Student: What kind of surface does this nanobody cover on its target?

Tutor: The target is a DNA primase/polymerase bifunctional N-terminal domain-containing protein, and the patch consists of strands and nearby loops, mixing hydrophobic and charged side chains. Every structure and verdict here comes from computation, with no laboratory measurement behind it.

Student: The target sequence is: MNTESDEVNLDEPPPAPEVSAAAEIPDWVPSTGIQLRKAGVQFDAVRVDGDEGRAAADRLARMTGGAPGPVVEEANGNRAVYFLVPVGATSHRVWPPGVTRLASGPGRIAFIPVPALNGRTWPLTWRYRPTGRDHFVHALLLKAALHPEE

The starting nanobody is: EVQLLESGGGEVQPGGSLRLSCAASGFTFSDYLMSWYRQAPGKQREWVSTINYIGATAYAESVKGRFTISRDNAKNTLYLQMSSLRAEDTAVYYCAKDNGGNGETPLEDFDYWGQGTLVTVKP

Structure prediction before any mutation:
């Protein structure tokens, strides 16, 4: 691409730039552990548990060319899968049985668990990592992935 | 039916500590997010802290570092450990059950609040 910078003529030190996504990590992703994030601020979420949620996530990835938006999964318990969607994206829509909307409203604050990208985050991990501050799961594509009949 | 009963309030000096409890019944406690809210006289009820079913927590900025929310699922009990208390923490504290289930209506459609416990921090 740009560089014939294989000018390895010196002790060129910077080989392994930590492809740290430090500049790409959204500020709502915690640096360590798991933190709850309030719905209605940066994003809302849709939760689908178990194998159904996982299958939907993978169908969504295929529908989007491998970039479905941020999806968190829980390894034990309810085995929840959380799809992070734009604020308001779950409103005024009918969702299938077994789907939980995580959105804040009058008199109620909903919370969405978000793990760090690295370190100790058990039981949560990213099935699909965030790729930008404002890149979320598209709600209509998610609905289609939840109804795989087409 | 859902029942939530707060206790542990009382009078305390500035800088002091209190531990609030909330006994829960009528639902599978371990499956739900639980929250603390508070309401000072003449003010709107404000969110204080939340803990989810896997133990992840969140705190309002005004209490972060001073309050600790916890739960004991075997005893169906939610706790709020309050330390470094200030006069502005004086309020009635309420336990609340979050409706994070499938297809749930907004919380304002349900009365899932306890009756509250009064915390008074002396001036």
């Amino acid at each position: 691409m740009n560089t014939e910078s294989d000018e390895v003529n010196l002790d060129e030190p910077p080989p392994a730039p930590e492809v740290s996504a430090a500049a790409e990590i959204p500020d709502w992703v915690p640096s360590t552990g798991i933190q709850l994030r309030k719905a209605g601020v940066q994003f809302d979420a849709v939760r689908v548990d178990g194998d159904e949620g996982r299958a939907a996530a993978d169908r969504l990835a295929r529908m989007t060319g491998g970039a479905p938006g941020p999806v968190v999964e829980e390894a034990n318990g309810n085995r929840a899968v959380y799809f992070l969607v734009p604020v308001g994206a779950t409103s005024h829509r009918v969702w299938p049985p077994g789907v939980t909307r995580l959105a804040s409203g009058p008199g109620r604050i909903a919370f969405i668990p978000v793990p760090a990208l690295n370190g100790r985050t058990w039981p949560l991990t990213w099935r699909y990592r965030p790729t930008g501050r404002d890149h979320f799961v598209h709600a209509l594509l998610l609905k289609a992935a939840l109804h795989p009949e087409e | 039916e859902v029942q939530l009963l707060e206790s542990g309030g009382g009078e305390v000096q500035p800088g002091g500590s209190l531990r609030l409890s909330c006994a829960a019944s009528g639902f599978t406690f371990s499956d739900y997010l639980m929250s603390w809210y508070r309401q000072a006289p003449g003010k709107q009820r404000e969110w204080v802290s939340t803990i989810n079913y896997i133990g992840a927590t969140a705190y309002a900025e005004s209490v972060k570092g001073r309050f600790t929310i916890s739960r004991d699922n075997a005893k169906n009990t939610l706790y709020l450990q309050m330390s470094s208390l200030r006069a502005e923490d004086t309020a009635v504290y309420y336990c609340a059950k979050d409706n994070g289930g499938n297809g749930e209506t907004p919380l304002e459609d349900f009365d899932y609040w306890g009756q509250g416990t009064l915390v008074t921090v002396k001036p």

Numbering runs sequentially along each chain, not by an antibody scheme. What does alanine 56 to phenylalanine do in the binder's CDR2?

Tutor: Ala56 has no contacts to trust, because the starting design cannot be placed confidently on the target. The replacement is predicted to be harmful. Placement remains uncertain, so contacts offer no explanation, and the start remains the incumbent, our best design so far.

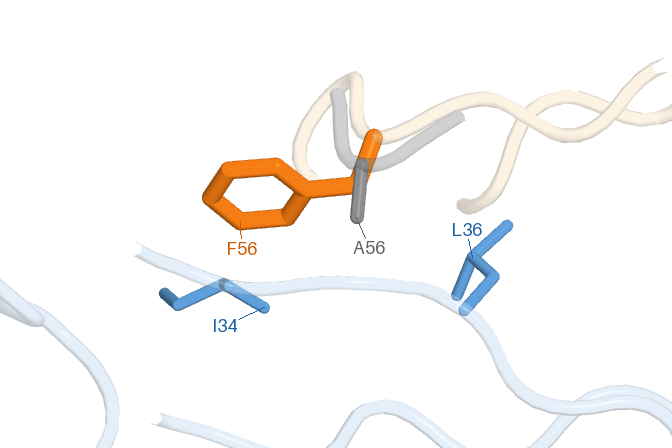
Alanine 56 to phenylalanine, with the old side chain gray, the new one orange, and target Ile34 and Leu36 blue. These views use one predicted model apiece and draw its polar contacts as dashes; only those that persist from model to model count as bonds in the text.

Student: How about alanine 58 to glutamate in CDR2, with asparagine 102 to tyrosine in CDR3?

Tutor: Neither original residue has a reliable partner. The pair underperforms in silico, and without a settled pose the blame cannot be divided.

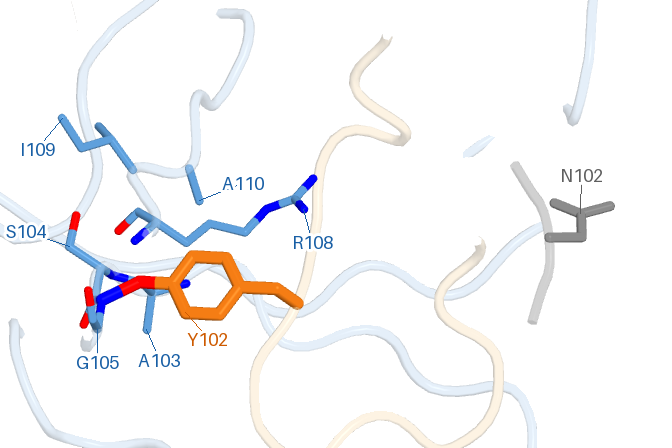
Asparagine 102 to tyrosine near target Ala103, Arg108 and Ile109, with the old binder overlaid on the new pose.

Student: And glutamate 108 to aspartate in CDR3?

Tutor: Glu108's contacts are likewise unknown. This replacement is favored by the calculation and joins the incumbent. A credible pose emerges, with binder Asp108 just grazing target Arg108. So faint a contact hardly explains the gain; perhaps the shorter side chain helps the loop settle.

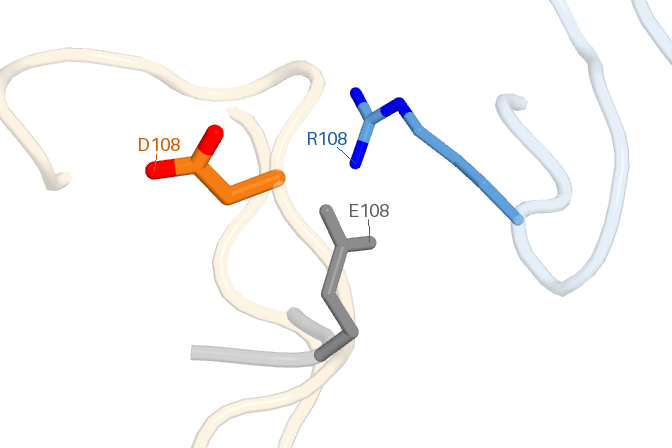
Glutamate 108 to aspartate beside target Arg108, with the old binder overlaid on the new pose.

Student: What happens with glycine 101 to alanine, in the same loop?

Tutor: Gly101 has no consistent partner on the target. The modelled interaction gets weaker, so glycine stays. The pose moves, and Ala101 only brushes target Arg47. The loop may need glycine's backbone freedom.

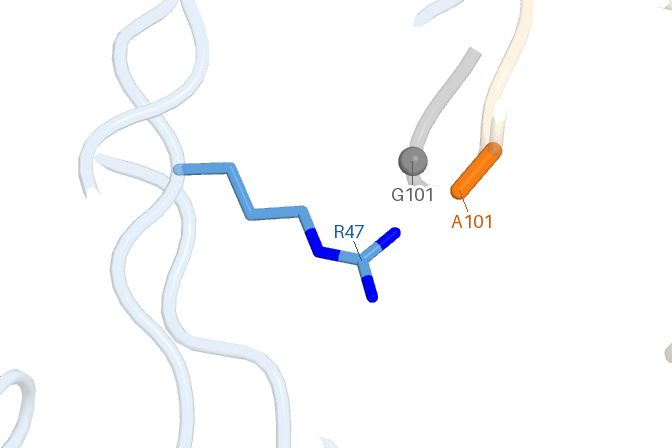
Glycine 101 to alanine, with target Arg47.

Student: What about proline 106 to aspartate, also in CDR3?

Tutor: Pro106 lightly contacts target Arg108. The replacement is predicted to be harmless but brings no advantage, and is not kept. In a shifted pose, Asp106 forms a salt bridge with that arginine, and binder Ala56 rests against target Gln35. An exposed charge pair may barely repay the cost of shedding water.

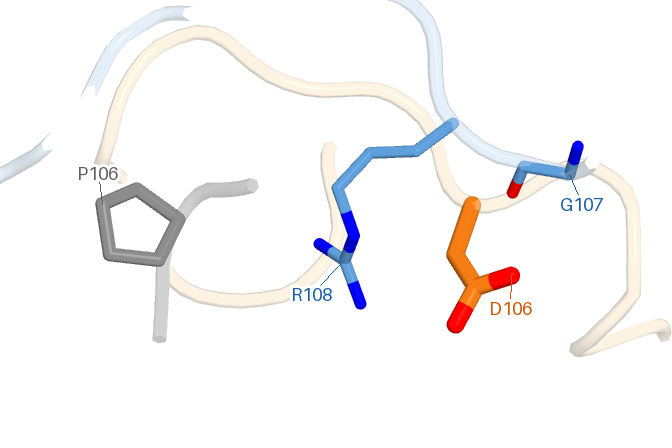
Proline 106 to aspartate near target Gly107 and Arg108, with the old binder superimposed on the new pose.

Student: And its neighbor, threonine 105 to isoleucine?

Tutor: Thr105 makes no lasting contact with the target. Isoleucine is expected to enhance affinity and is carried forward. The binder repositions, with backbone hydrogen bonds joining its Ile105 to target Ile109 and its Gly103 to target Phe111. Binder Glu104 forms a salt bridge with target Arg108 and binder Thr50 meets target Leu36, while binder Trp47 leaves target Ile109. Isoleucine prefers an extended backbone, which may help CDR3 pair with the target strand.

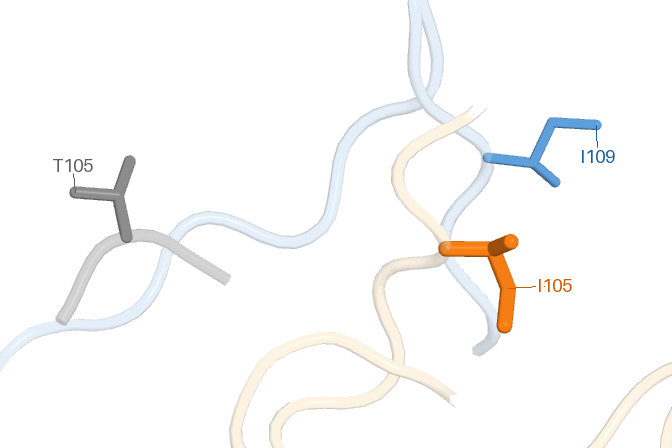
Threonine 105 to isoleucine beside target Ile109, with the old binder superimposed on the new pose.

Student: Suppose a design combines asparagine 102 to aspartate with leucine 107 to aspartate.

Tutor: In CDR3, Asn102 lies against target Thr100. Leu107 nestles against target Gly107, Arg108 and Ile109, sharing a backbone hydrogen bond with the glycine. The calculation strongly disfavors this design. Asp102 still meets Thr100, and Asp107 keeps the backbone bond but loses the packing. Binder Tyr37 and Thr50 also part from target Ile109 and Leu36, respectively. Losing leucine's hydrophobic surface is a plausible cause, though the two replacements are not separated here.

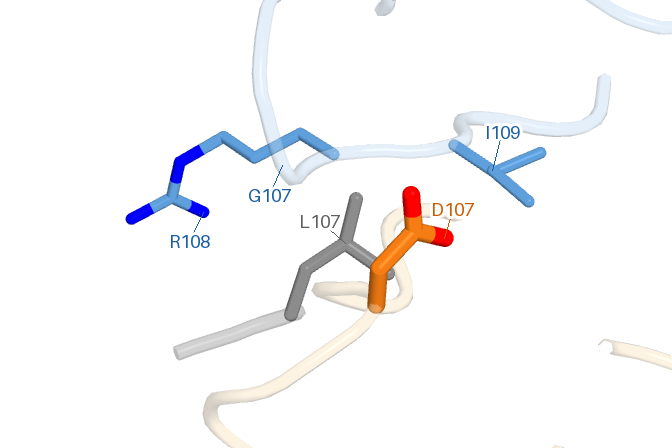
Leucine 107 to aspartate, with target Gly107, Arg108 and Ile109.

Student: What does leucine 107 to glutamate do alone?

Tutor: The incumbent's Leu107 still covers target Gly107 through Ile109. Glutamate is expected to reduce affinity sharply. It finds no stable contact, and the pose changes. Binder Trp47 regains target Ile109, but binder Leu33, Tyr37 and Thr50 lose their hydrophobic partners. The leucine seems to anchor packing well beyond its own loop.

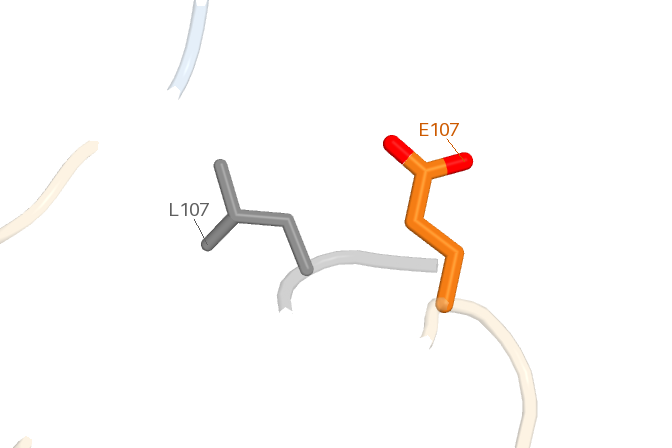
Leucine 107 to glutamate, with the old binder overlaid on the new pose and no target residue near enough to draw.

Student: In CDR1, how does serine 35 to arginine fare?

Tutor: Ser35 only skims target Phe111. Predicted affinity is essentially unchanged, so serine stays. Arg35 lies against Phe111 and hydrogen-bonds to the backbone of target Ile109. As the pose shifts, binder Asp31, Trp47 and Tyr53 gain contacts while its Leu33, Tyr37 and Thr50 lose some. The gains and losses may simply cancel.

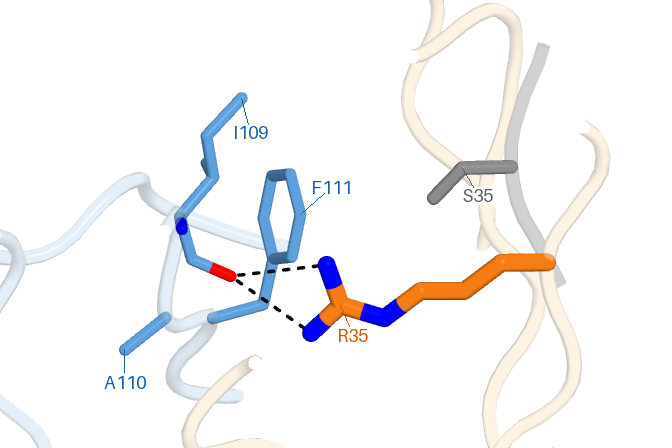
Serine 35 to arginine, with target Ile109, Ala110 and Phe111.

Student: What about threonine 50 to methionine in CDR2?

Tutor: Thr50 sits against target Leu36 and Phe111. The modelled interaction gets much weaker, and the design is dropped. No dependable pose remains to inspect, but the longer methionine may not fit there, however hydrophobic its neighbors are.

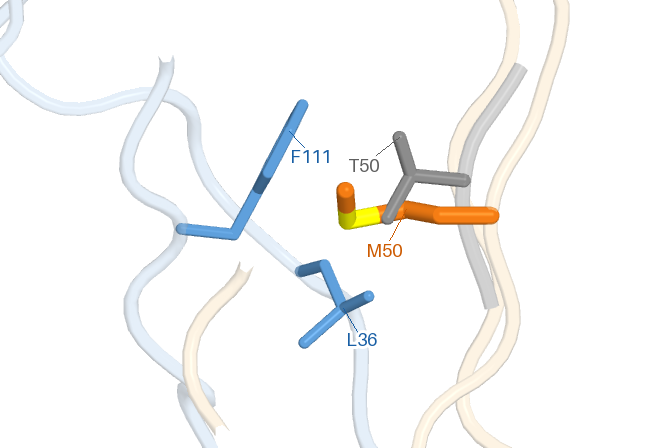
Threonine 50 to methionine, with target Leu36 and Phe111.

Student: And tyrosine 53 to aspartate together with proline 106 to aspartate?

Tutor: Tyr53, in CDR2, leans on and hydrogen-bonds to target Glu74, while Pro106 now just grazes target Gly107. The pair is predicted to be helpful, and both enter the incumbent. Asp106 settles against target Arg108, which binder Leu107 releases, and binder Glu104 gains contact with target Ala110. Another acid beside arginine makes chemical sense, but Asp53 lies near the similarly charged Glu74, so the contacts explain the gain only partly. Asp106 alone is neutral in an earlier background, and neither replacement can take sole credit.

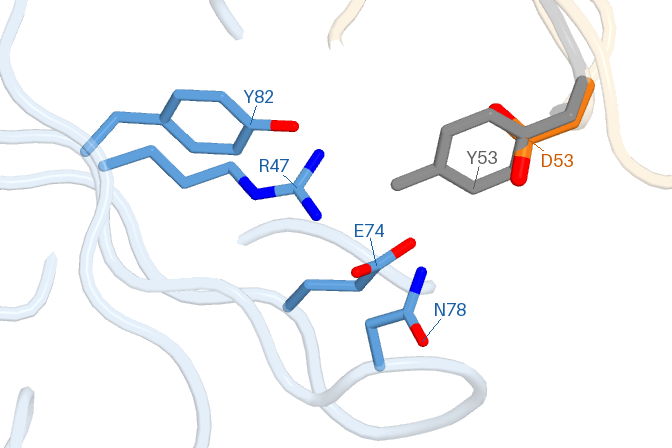
Tyrosine 53 to aspartate, with target Arg47, Glu74, Asn78 and Tyr82.

Student: What comes of isoleucine 105 to valine with leucine 107 to glutamate?

Tutor: Ile105 and Leu107 make backbone bonds to target Ile109 and Gly107, respectively, and the leucine presses against both. This design underperforms badly in silico. Both bonds survive, Glu107 still contacts Gly107, and binder Val105 and Ala58 reach target Phe111. However, Glu107 does not pack against Ile109, and binder Leu33, Tyr37 and Thr50 again lose contacts. That resembles glutamate's effect alone, making it the likelier cause, while valine's contribution is unknown.

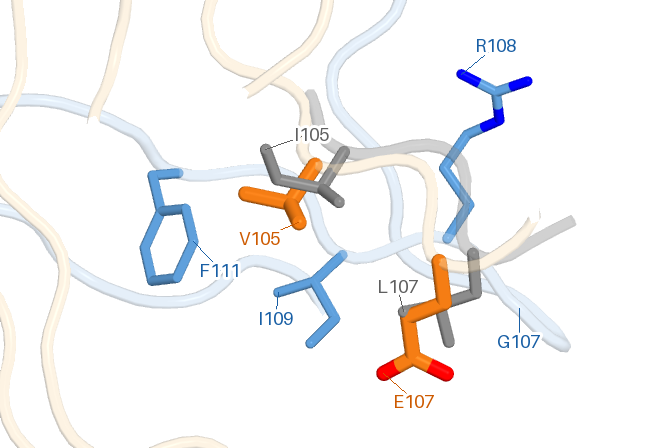
Isoleucine 105 to valine and leucine 107 to glutamate, with target Gly107, Arg108, Ile109 and Phe111.

Student: Back in CDR2, what about alanine 56 to leucine?

Tutor: Ala56 now tucks against target Ile34, Gln35 and Leu36. The replacement is predicted to be very harmful, so alanine stays. Leu56 retains only Ile34. Although binder Trp47 reaches target Lys38, binder Thr50 loses target Leu36, binder Ile54 loses target Leu124, and binder Thr57's backbone bond to Leu36 breaks. Extra bulk probably props CDR2 away from the strand, which would also fit the phenylalanine result.

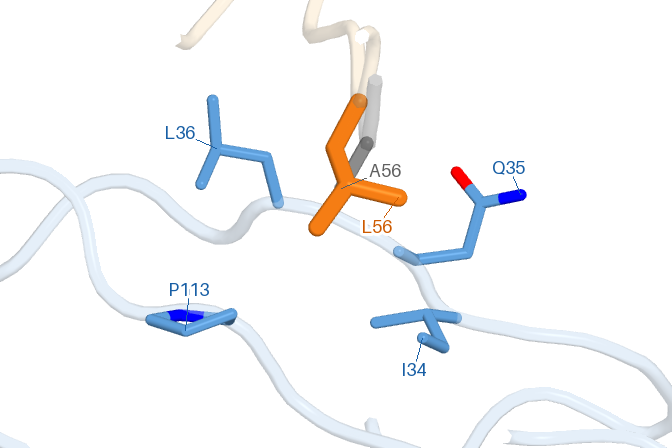
Alanine 56 to leucine, with target Ile34, Gln35, Leu36 and Pro113.

Student: And threonine 57 to leucine?

Tutor: Thr57 holds target Leu36 through that backbone bond. The calculation shows no real preference, and the incumbent stands. Leu57 keeps the bond, though binder Asp106 slips off target Arg108. A contact made by the main chain presumably depends less on the side chain.

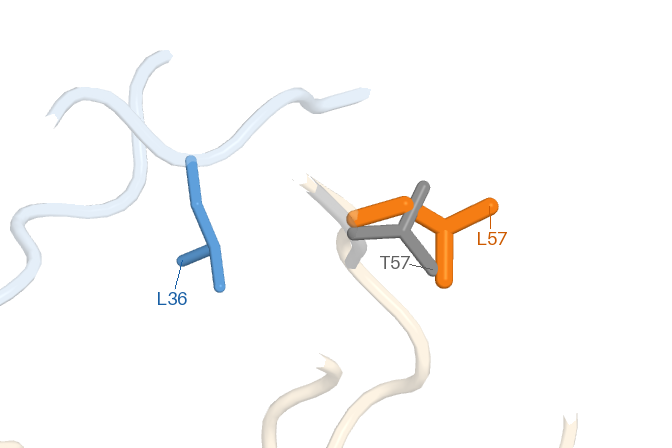
Threonine 57 to leucine, with target Leu36.

Student: How does glycine 101 to alanine behave in this incumbent?

Tutor: Here Gly101 faintly touches target Arg47. Alanine is again disfavored by the calculation. It touches Arg47 just as faintly, and binder Trp47 gains target Lys38, so contacts do not explain the loss. A need for flexibility would fit both results.

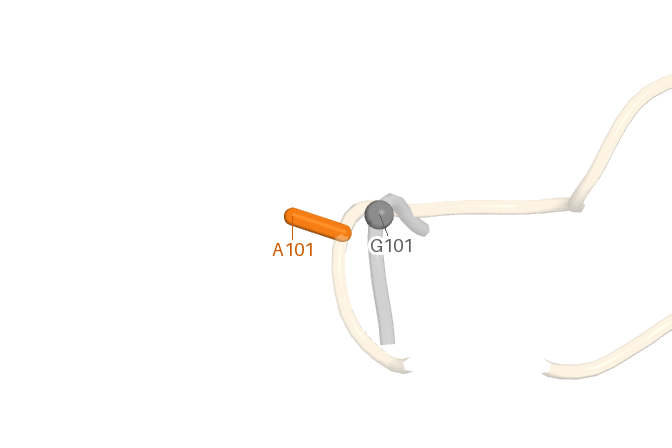
Glycine 101 to alanine, with no target residue near enough to draw.

Student: Which design ranks highest overall?

Tutor: The one carrying tyrosine 53 to aspartate, threonine 105 to isoleucine, proline 106 to aspartate and glutamate 108 to aspartate. It far outperforms the start in silico and has a confidently predicted interface.

Its sequence is: EVQLLESGGGEVQPGGSLRLSCAASGFTFSDYLMSWYRQAPGKQREWVSTINDIGATAYAESVKGRFTISRDNAKNTLYLQMSSLRAEDTAVYYCAKDNGGNGEIDLDDFDYWGQGTLVTVKP

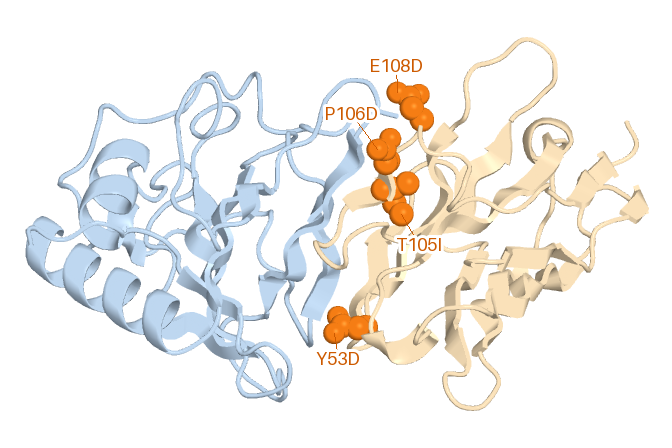
The whole final complex, with the target pale blue, the binder pale orange and side chains that differ from the start as orange spheres.

Student: So what does this target want from a binder?

Tutor: The predictions favor backbone pairing on two fronts, supported by hydrophobic packing. In CDR3, Gly103, Ile105 and Leu107 bond to target Phe111, Ile109 and Gly107. Binder position 105 suits a strand-forming isoleucine, and 107 a hydrophobic leucine. Acidic binder residues at 104 and 106 meet target Arg108, and aspartate is preferred to glutamate at binder position 108.

In CDR2, Thr57 bonds to target Leu36 and tolerates leucine, while compact Thr50 and Ala56 fit closely and Ile54 covers target Pro123 and Leu124. The binder's Leu33 and framework Trp47 rest on target Phe111, and its Tyr37 on target Ile109.

The calculations argue against bulky replacements at binder positions 50 and 56, an acid at 107, and alanine at 101. They also give no reward for new contacts bought at the expense of this packing.